The target was a phosphate transport regulator from an unclassified Elusimicrobiota bacterium. Its binding site lay mostly along helices and mixed nonpolar side chains with many charged ones.

Target sequence: MAFNFMPKEEKFFDFLTQQALNLTRAAEYFKAAVKDGVLDEAEVKKMRDLEHEGDTLAHEITDMLNRTFITPIDREDIYALANSLDDVLDLLNAMANRIKLYKIKPNDEYFAQFIDLLDQSAASLAKAVEHLHDTKRARRVLDHCIEVNRLENLGDAVREKAISHLFENEKDPMAVIKWKEIYETAEGALDKCEHVAKLIESILVKHG

Starting design, a 72-residue minibinder: SELEDLLDLFEVLFKMLIKAAYEFYKYRRRSRDGDRHGRRKAYEAYEMIILVAKKLRRVLRRIIEVLERELR

The predicted pose of the binder on its target:
Amino acid sequence: MAFNFMPKEEKFFDFLTQQALNLTRAAEYFKAAVKDGVLDEAEVKKMRDLEHEGDTLAHEITDMLNRTFITPIDREDIYALANSLDDVLDLLNAMANRIKLYKIKPNDEYFAQFIDLLDQSAASLAKAVEHLHDTKRARRVLDHCIEVNRLENLGDAVREKAISHLFENEKDPMAVIKWKEIYETAEGALDKCEHVAKLIESILVKHG
Amino acid sequence: SELEDLLDLFEVLFKMLIKAAYEFYKYRRRSRDGDRHGRRKAYEAYEMIILVAKKLRRVLRRIIEVLERELR
């Protein structure tokens, strides 16, 4: 059968999966831009386009919820998951905008570590969301959520080192202010990824 | 089989309970140490413990029923 018509219940999980995959694309692109040391108008526009795609997917989920009487999992969990995935993408876009606004070269060692952790976190979240509909895959979903938690713990440690190094070694107080804000936003994005993982865990318990 | 599915679910839920309990104590301590996220995360862990424990109770009850049925 070459044609696959999805029931409405499967469409919710499909949109959530598309949302999570869009997040992985944004994280991969951002990581590449940071590695190349270039985050100018073109790169910021690309990040904004990816954020817009994610926002569109979130609105499609909301519209479908408004038209659907019976949902495969609790409506509030679908809303929360969609909104929280969008929040992570919003934080990525905010980091890109601030680097451009502050005219900072994104070649910082600690920032690169945050972005690598965030790329890994986005990938693990996408894998968890992809399998969320299948109760026989609950162990796999849980393992991906545990990985997101581990990555957030690593990010908190990186934040401590980054802040300490910044205050010890950066002599320009304006640069300290700018980088501290960027590091805190990056750690905040990892914390939001962990929050998404917690929502997924809750769904596993309820749906299983 | 139904029993195999129930035991698989039990394993996942038990792992989740242990994780949530660990997180509750971890973040409760961090909250006492002034971490502004600690109180929120401890509360989230507390809620997860309750949710998982209630589900585990139902799963264990079902496992017992299946096993007792097979003894007949």

All structures and outcomes here were computed, not measured. Residues numbered above 72 belong to the target, and the rest to the binder. Each variant carried two swaps and was compared with the reference, the best design up to that point, initially the starting design.

The variant with leucine 13 to phenylalanine and methionine 16 to threonine was predicted to engage the target far less strongly than the reference. Met16, on the binder's first helix, had packed against the target's Leu142, Glu201 and Val205, whereas the shorter threonine only grazed Leu142 and Val205. Phe13 kept leucine's contact with Val205 and added Gly208. Either swap could have been responsible.

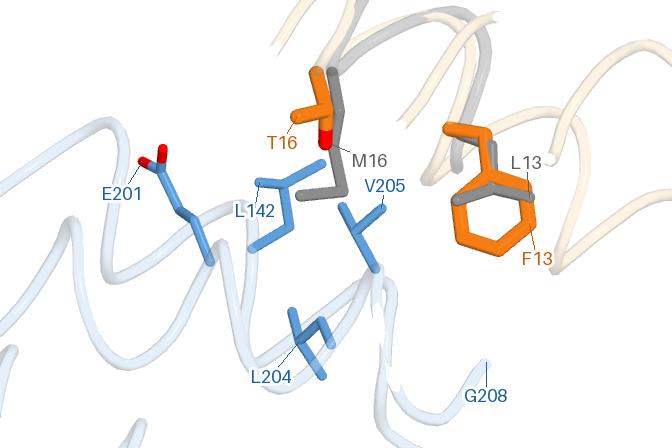
Methionine 16 to threonine and leucine 13 to phenylalanine near Leu142, Glu201, Val205 and Gly208, with old side chains gray, new ones orange and target residues blue. These views use one predicted model apiece and draw its polar contacts as dashes; the text counts only contacts that most of the models share.

The computed outcome of lysine 15 to tyrosine with tyrosine 27 to lysine was a loss of binding. Tyr15 lay against Leu142 and Ile146 and avoided lysine's like-charge approach to Arg139, but gave up a salt bridge to Asp143, which may have mattered more. Farther along the first helix, Lys27 only brushed Asn153, and the binder's Glu23 and Lys26 lost polar contacts.

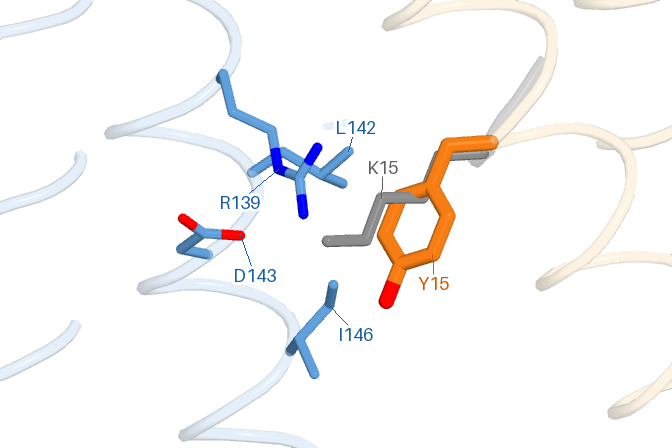
Lysine 15 to tyrosine, with the target's Arg139, Leu142, Asp143 and Ile146.

The form with glutamate 11 to alanine and methionine 16 to serine gripped the target less tightly in the model. Alanine could not keep Glu11's salt bridge to Arg139, and serine exchanged methionine's packing for a hydrogen bond to Glu201. New contacts elsewhere, including a salt bridge from the binder's Glu44 to Lys198, apparently did not compensate.

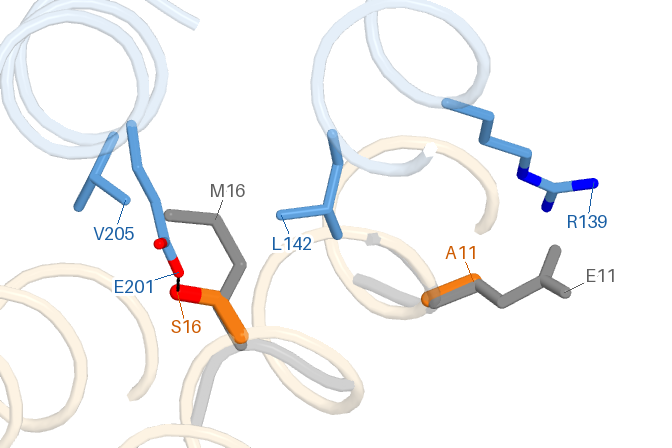
Methionine 16 to serine and glutamate 11 to alanine, with the target's Arg139, Leu142, Glu201 and Val205.

With aspartate 5 to asparagine and leucine 51 to isoleucine, the binder was expected to hold the target less firmly. Ile51, on the second helix, met Ser202 and Val205 as leucine had, while neutral Asn5 lost the salt bridge to Lys136 in a target loop. The missing charge was the visible difference, although isoleucine's branching near the backbone may also have fitted less well.

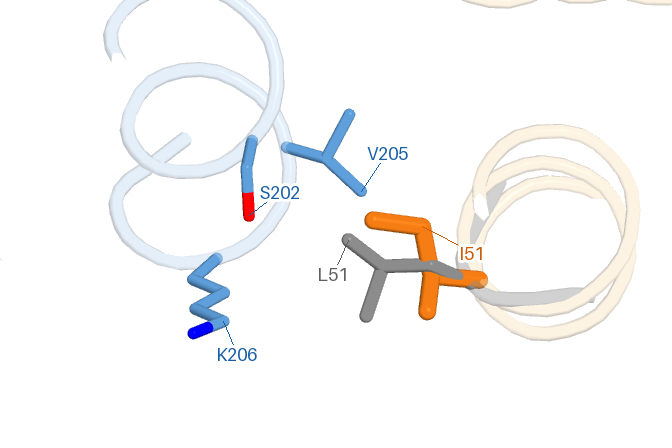
Leucine 51 to isoleucine, with the target's Ser202, Val205 and Lys206.

The variant combining lysine 15 to leucine with valine 52 to tyrosine was predicted to engage the target much more weakly. The binder could not be placed reliably, so no new contacts were available to explain why. Leucine could not have paired with Asp143, and tyrosine added bulk where Val52 had just reached Val205.

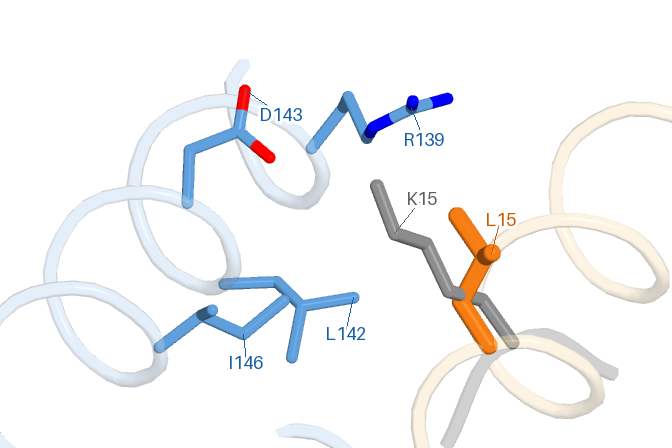
Lysine 15 to leucine, with the target's Arg139, Leu142, Asp143 and Ile146.

Aspartate 5 to tyrosine with lysine 41 to isoleucine brought a large predicted loss of binding. From the second helix, Lys41 had bridged to the acidic cluster of Glu152, Asp191 and Glu194, but isoleucine found no lasting partner. Tyr5 gave up Lys136 and merely skimmed Thr135 and Gly208. Removing charge pairs at both ends of the interface plausibly explained the drop.

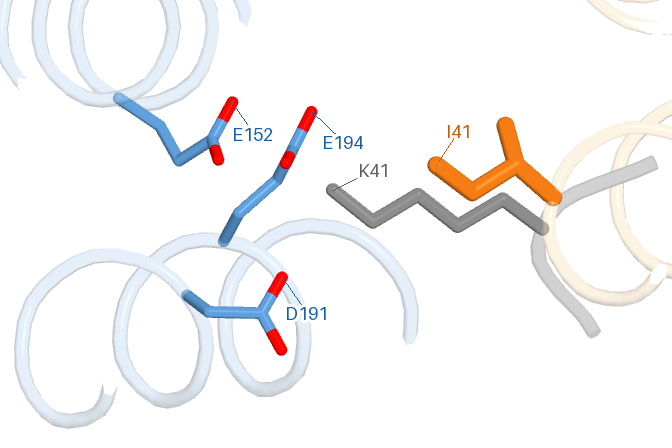
Lysine 41 to isoleucine, with the target's Glu152, Asp191 and Glu194.

The form carrying lysine 41 to arginine and methionine 48 to alanine had a looser modelled grip. Arginine preserved the positive charge and the bridges to Glu152 and Asp191, though not to Glu194. Alanine was too short to replace Met48 against Glu201 and Ser202, so lost packing may have contributed.

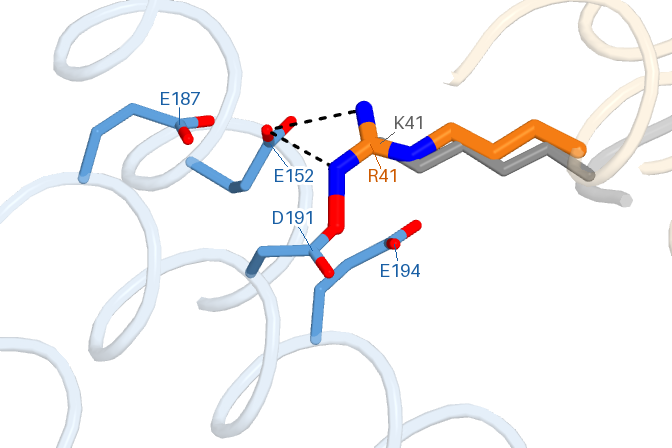
Lysine 41 to arginine, with the target's Glu152, Glu187, Asp191 and Glu194.

With leucine 9 to asparagine and leucine 51 to aspartate, the binder was predicted to hold the target far less firmly. Both polar replacements withdrew to glancing contact, Asn9 with Gly208 and Asp51 with Val205. The binder's Leu13 and Lys55 also left Val205. Polar groups are costly to bury without partners, and probably suited this nonpolar patch poorly.

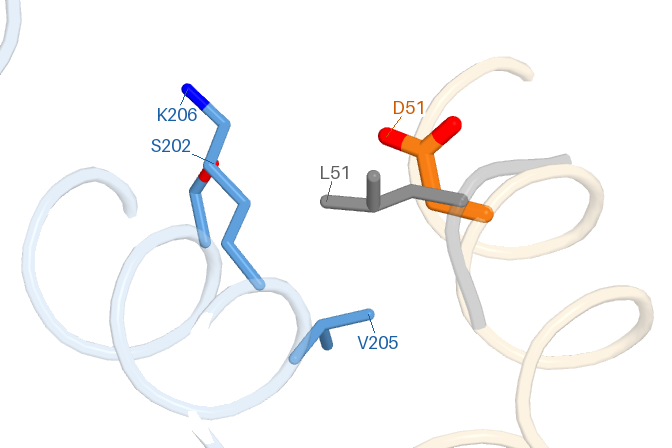
Leucine 51 to aspartate, with the target's Ser202, Val205 and Lys206.

The variant with glutamate 23 to glutamine and histidine 37 to lysine was predicted to engage the target more strongly than the reference. Glu23 had paired with Lys198 but sat close to the like-charged Glu194, to which neutral glutamine instead made a hydrogen bond. His37, on the second helix, had lacked a steady partner, whereas lysine bridged to Glu152, Asp156 and Glu187. Both swaps seemed to suit this acidic surface, and both were carried forward in the new reference.

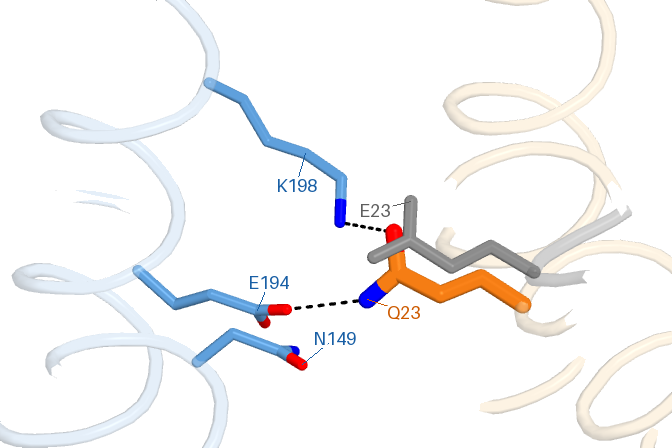
Glutamate 23 to glutamine, with the target's Asn149, Glu194 and Lys198.

The computed outcome of methionine 16 to tryptophan with leucine 51 to methionine was a large loss of binding. Trp16 added Leu204 and a hydrogen bond to Glu201, and Met51 added Lys206. However, the binder's Leu9, Val12 and Leu13 lost their packing against Gly208, Ala138 and Val205, respectively. The bulky ring may have propped the first helix away, gaining contacts at its neighbors' expense.

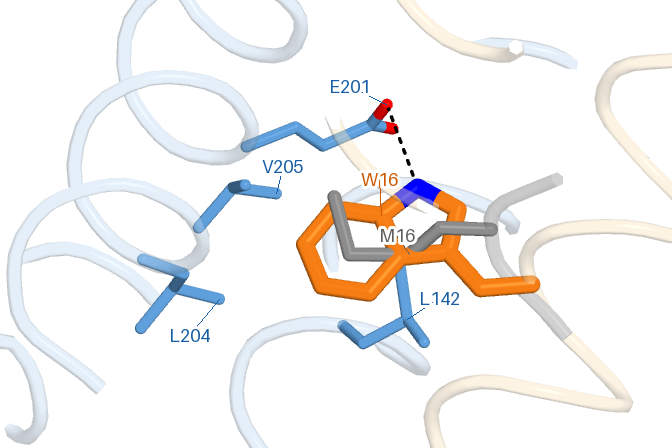
Methionine 16 to tryptophan, with the target's Leu142, Glu201, Leu204 and Val205.

The form with glutamine 23 to leucine and lysine 37 to tryptophan gripped far less tightly in the model. Leucine could not hydrogen-bond to Glu194, and tryptophan rested on Asp191 in place of lysine's salt bridges. The binder's Lys41 also lost Glu152. Hydrophobic side chains appeared a poor match for this acidic region.

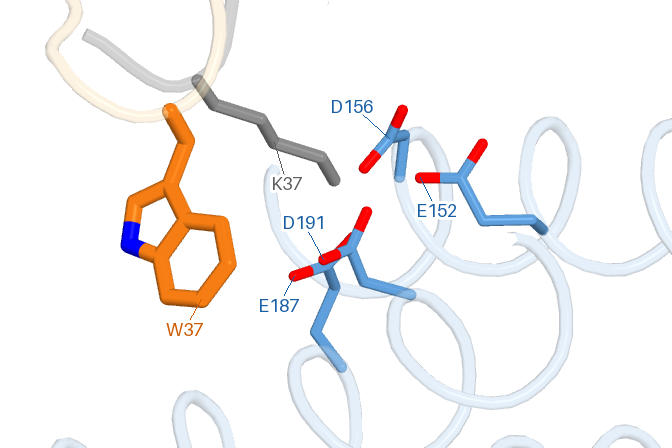
Lysine 37 to tryptophan, with the target's Glu152, Asp156, Glu187 and Asp191.

With leucine 9 to phenylalanine and lysine 19 to phenylalanine, the binder was expected to hold the target more firmly. Phe9 covered Gly208 as leucine had. Phe19 kept lysine's packing on Ile146 and Asn149, and lay against Glu201 instead of forming a salt bridge. Broad rings may have covered these surfaces better, though neither swap was tested alone. Both were kept, making this variant the reference.

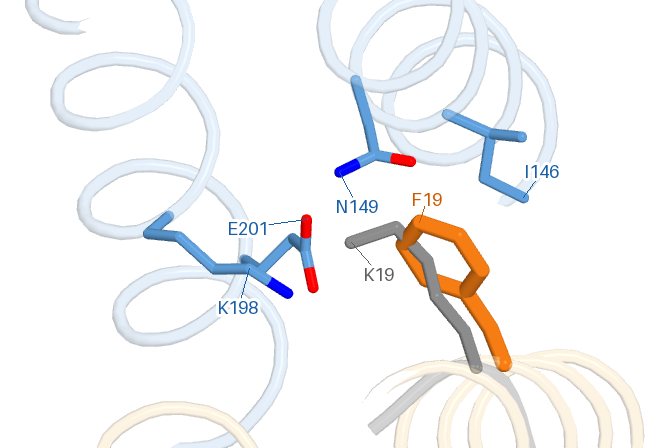
Lysine 19 to phenylalanine, with the target's Ile146, Asn149, Lys198 and Glu201.

The variant with arginine 30 to lysine and lysine 55 to arginine was predicted to engage the target about as strongly as the reference. Lys30 maintained the bridge to Asp156. Arg55 still leaned on Val205 and added hydrogen bonds to the backbone of Val205 and Gly208, without evident benefit. Both swaps conserved charge, and neither was kept.

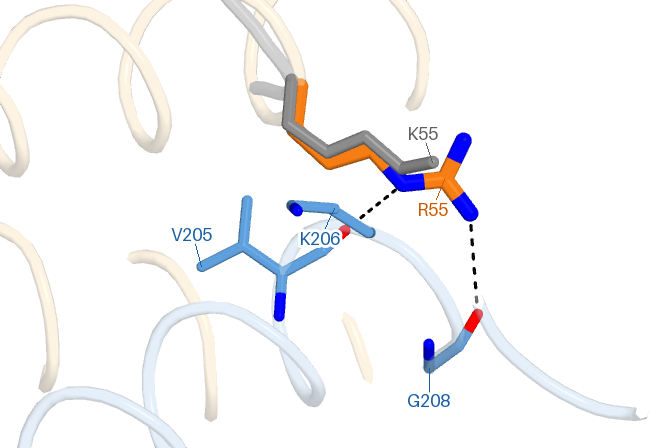
Lysine 55 to arginine, with the target's Val205, Lys206 and Gly208.

Lysine 37 to histidine with leucine 51 to tyrosine produced a predicted loss of binding. Restoring histidine removed the bridges to Glu152, Asp156 and Glu187, and the binder's Arg40 and Lys41 lost salt bridges too. Tyr51 stayed on Val205 but exchanged Ser202 for Lys206. The result supported a role for Lys37, although the tyrosine could have shared the blame.

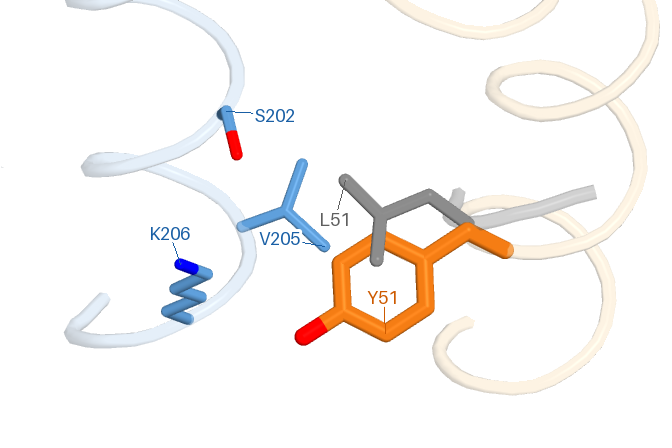
Leucine 51 to tyrosine, with the target's Ser202, Val205 and Lys206.

The form with methionine 16 to alanine and glycine 38 to histidine gripped about as tightly in the model, and the reference stayed unchanged. Ala16 retained only Leu142, while His38 brushed Asp156. The binder's Val52 settled onto Val205 and Lys55 hydrogen-bonded to the Lys206 backbone, perhaps compensating. Methionine was therefore dispensable in this setting, so lost bulk alone was an unlikely explanation for the threonine and serine results.

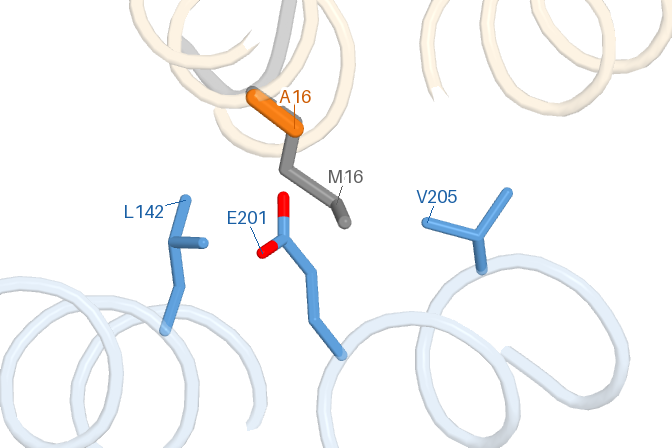
Methionine 16 to alanine, with the target's Leu142, Glu201 and Val205.

The best design overall carried leucine 9 to phenylalanine, lysine 19 to phenylalanine, glutamate 23 to glutamine and histidine 37 to lysine. It was predicted to bind better than the starting design, with a confidently modelled interface in which Gln23 now hydrogen-bonded to Lys198.

Final sequence: SELEDLLDFFEVLFKMLIFAAYQFYKYRRRSRDGDRKGRRKAYEAYEMIILVAKKLRRVLRRIIEVLERELR

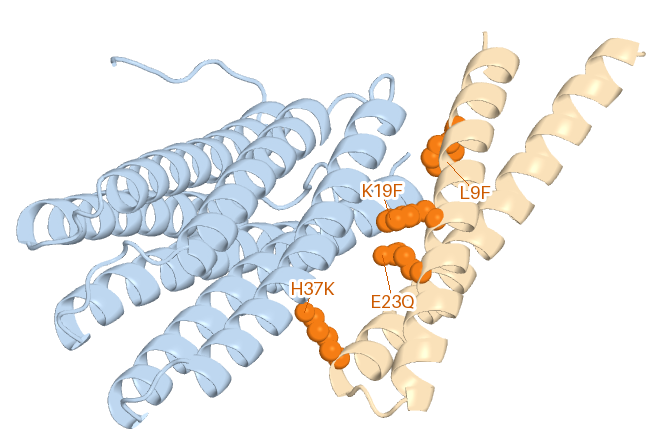
The final complex, with the target pale blue, the binder pale orange and side chains that differ from the start as orange spheres.

Bearing in mind that swaps always came in pairs, the predictions favored nonpolar side chains over the target's Leu142, Ile146, Val205 and Gly208 and their surroundings: phenylalanine at binder positions 9 and 19, leucine at 13 and 51, and methionine at 48. Position 16 accepted methionine or alanine. Facing the acidic end of the site, they favored positive charges at 30, 37 and 41, with neutral, polar glutamine at 23. They also favored keeping the binder's Asp5, Glu11 and Lys15 paired with the target's Lys136, Arg139 and Asp143. The changes to avoid were polar residues at 9, 16 or 51, tryptophan at 16, and hydrophobic replacements at 15, 23, 37 or 41.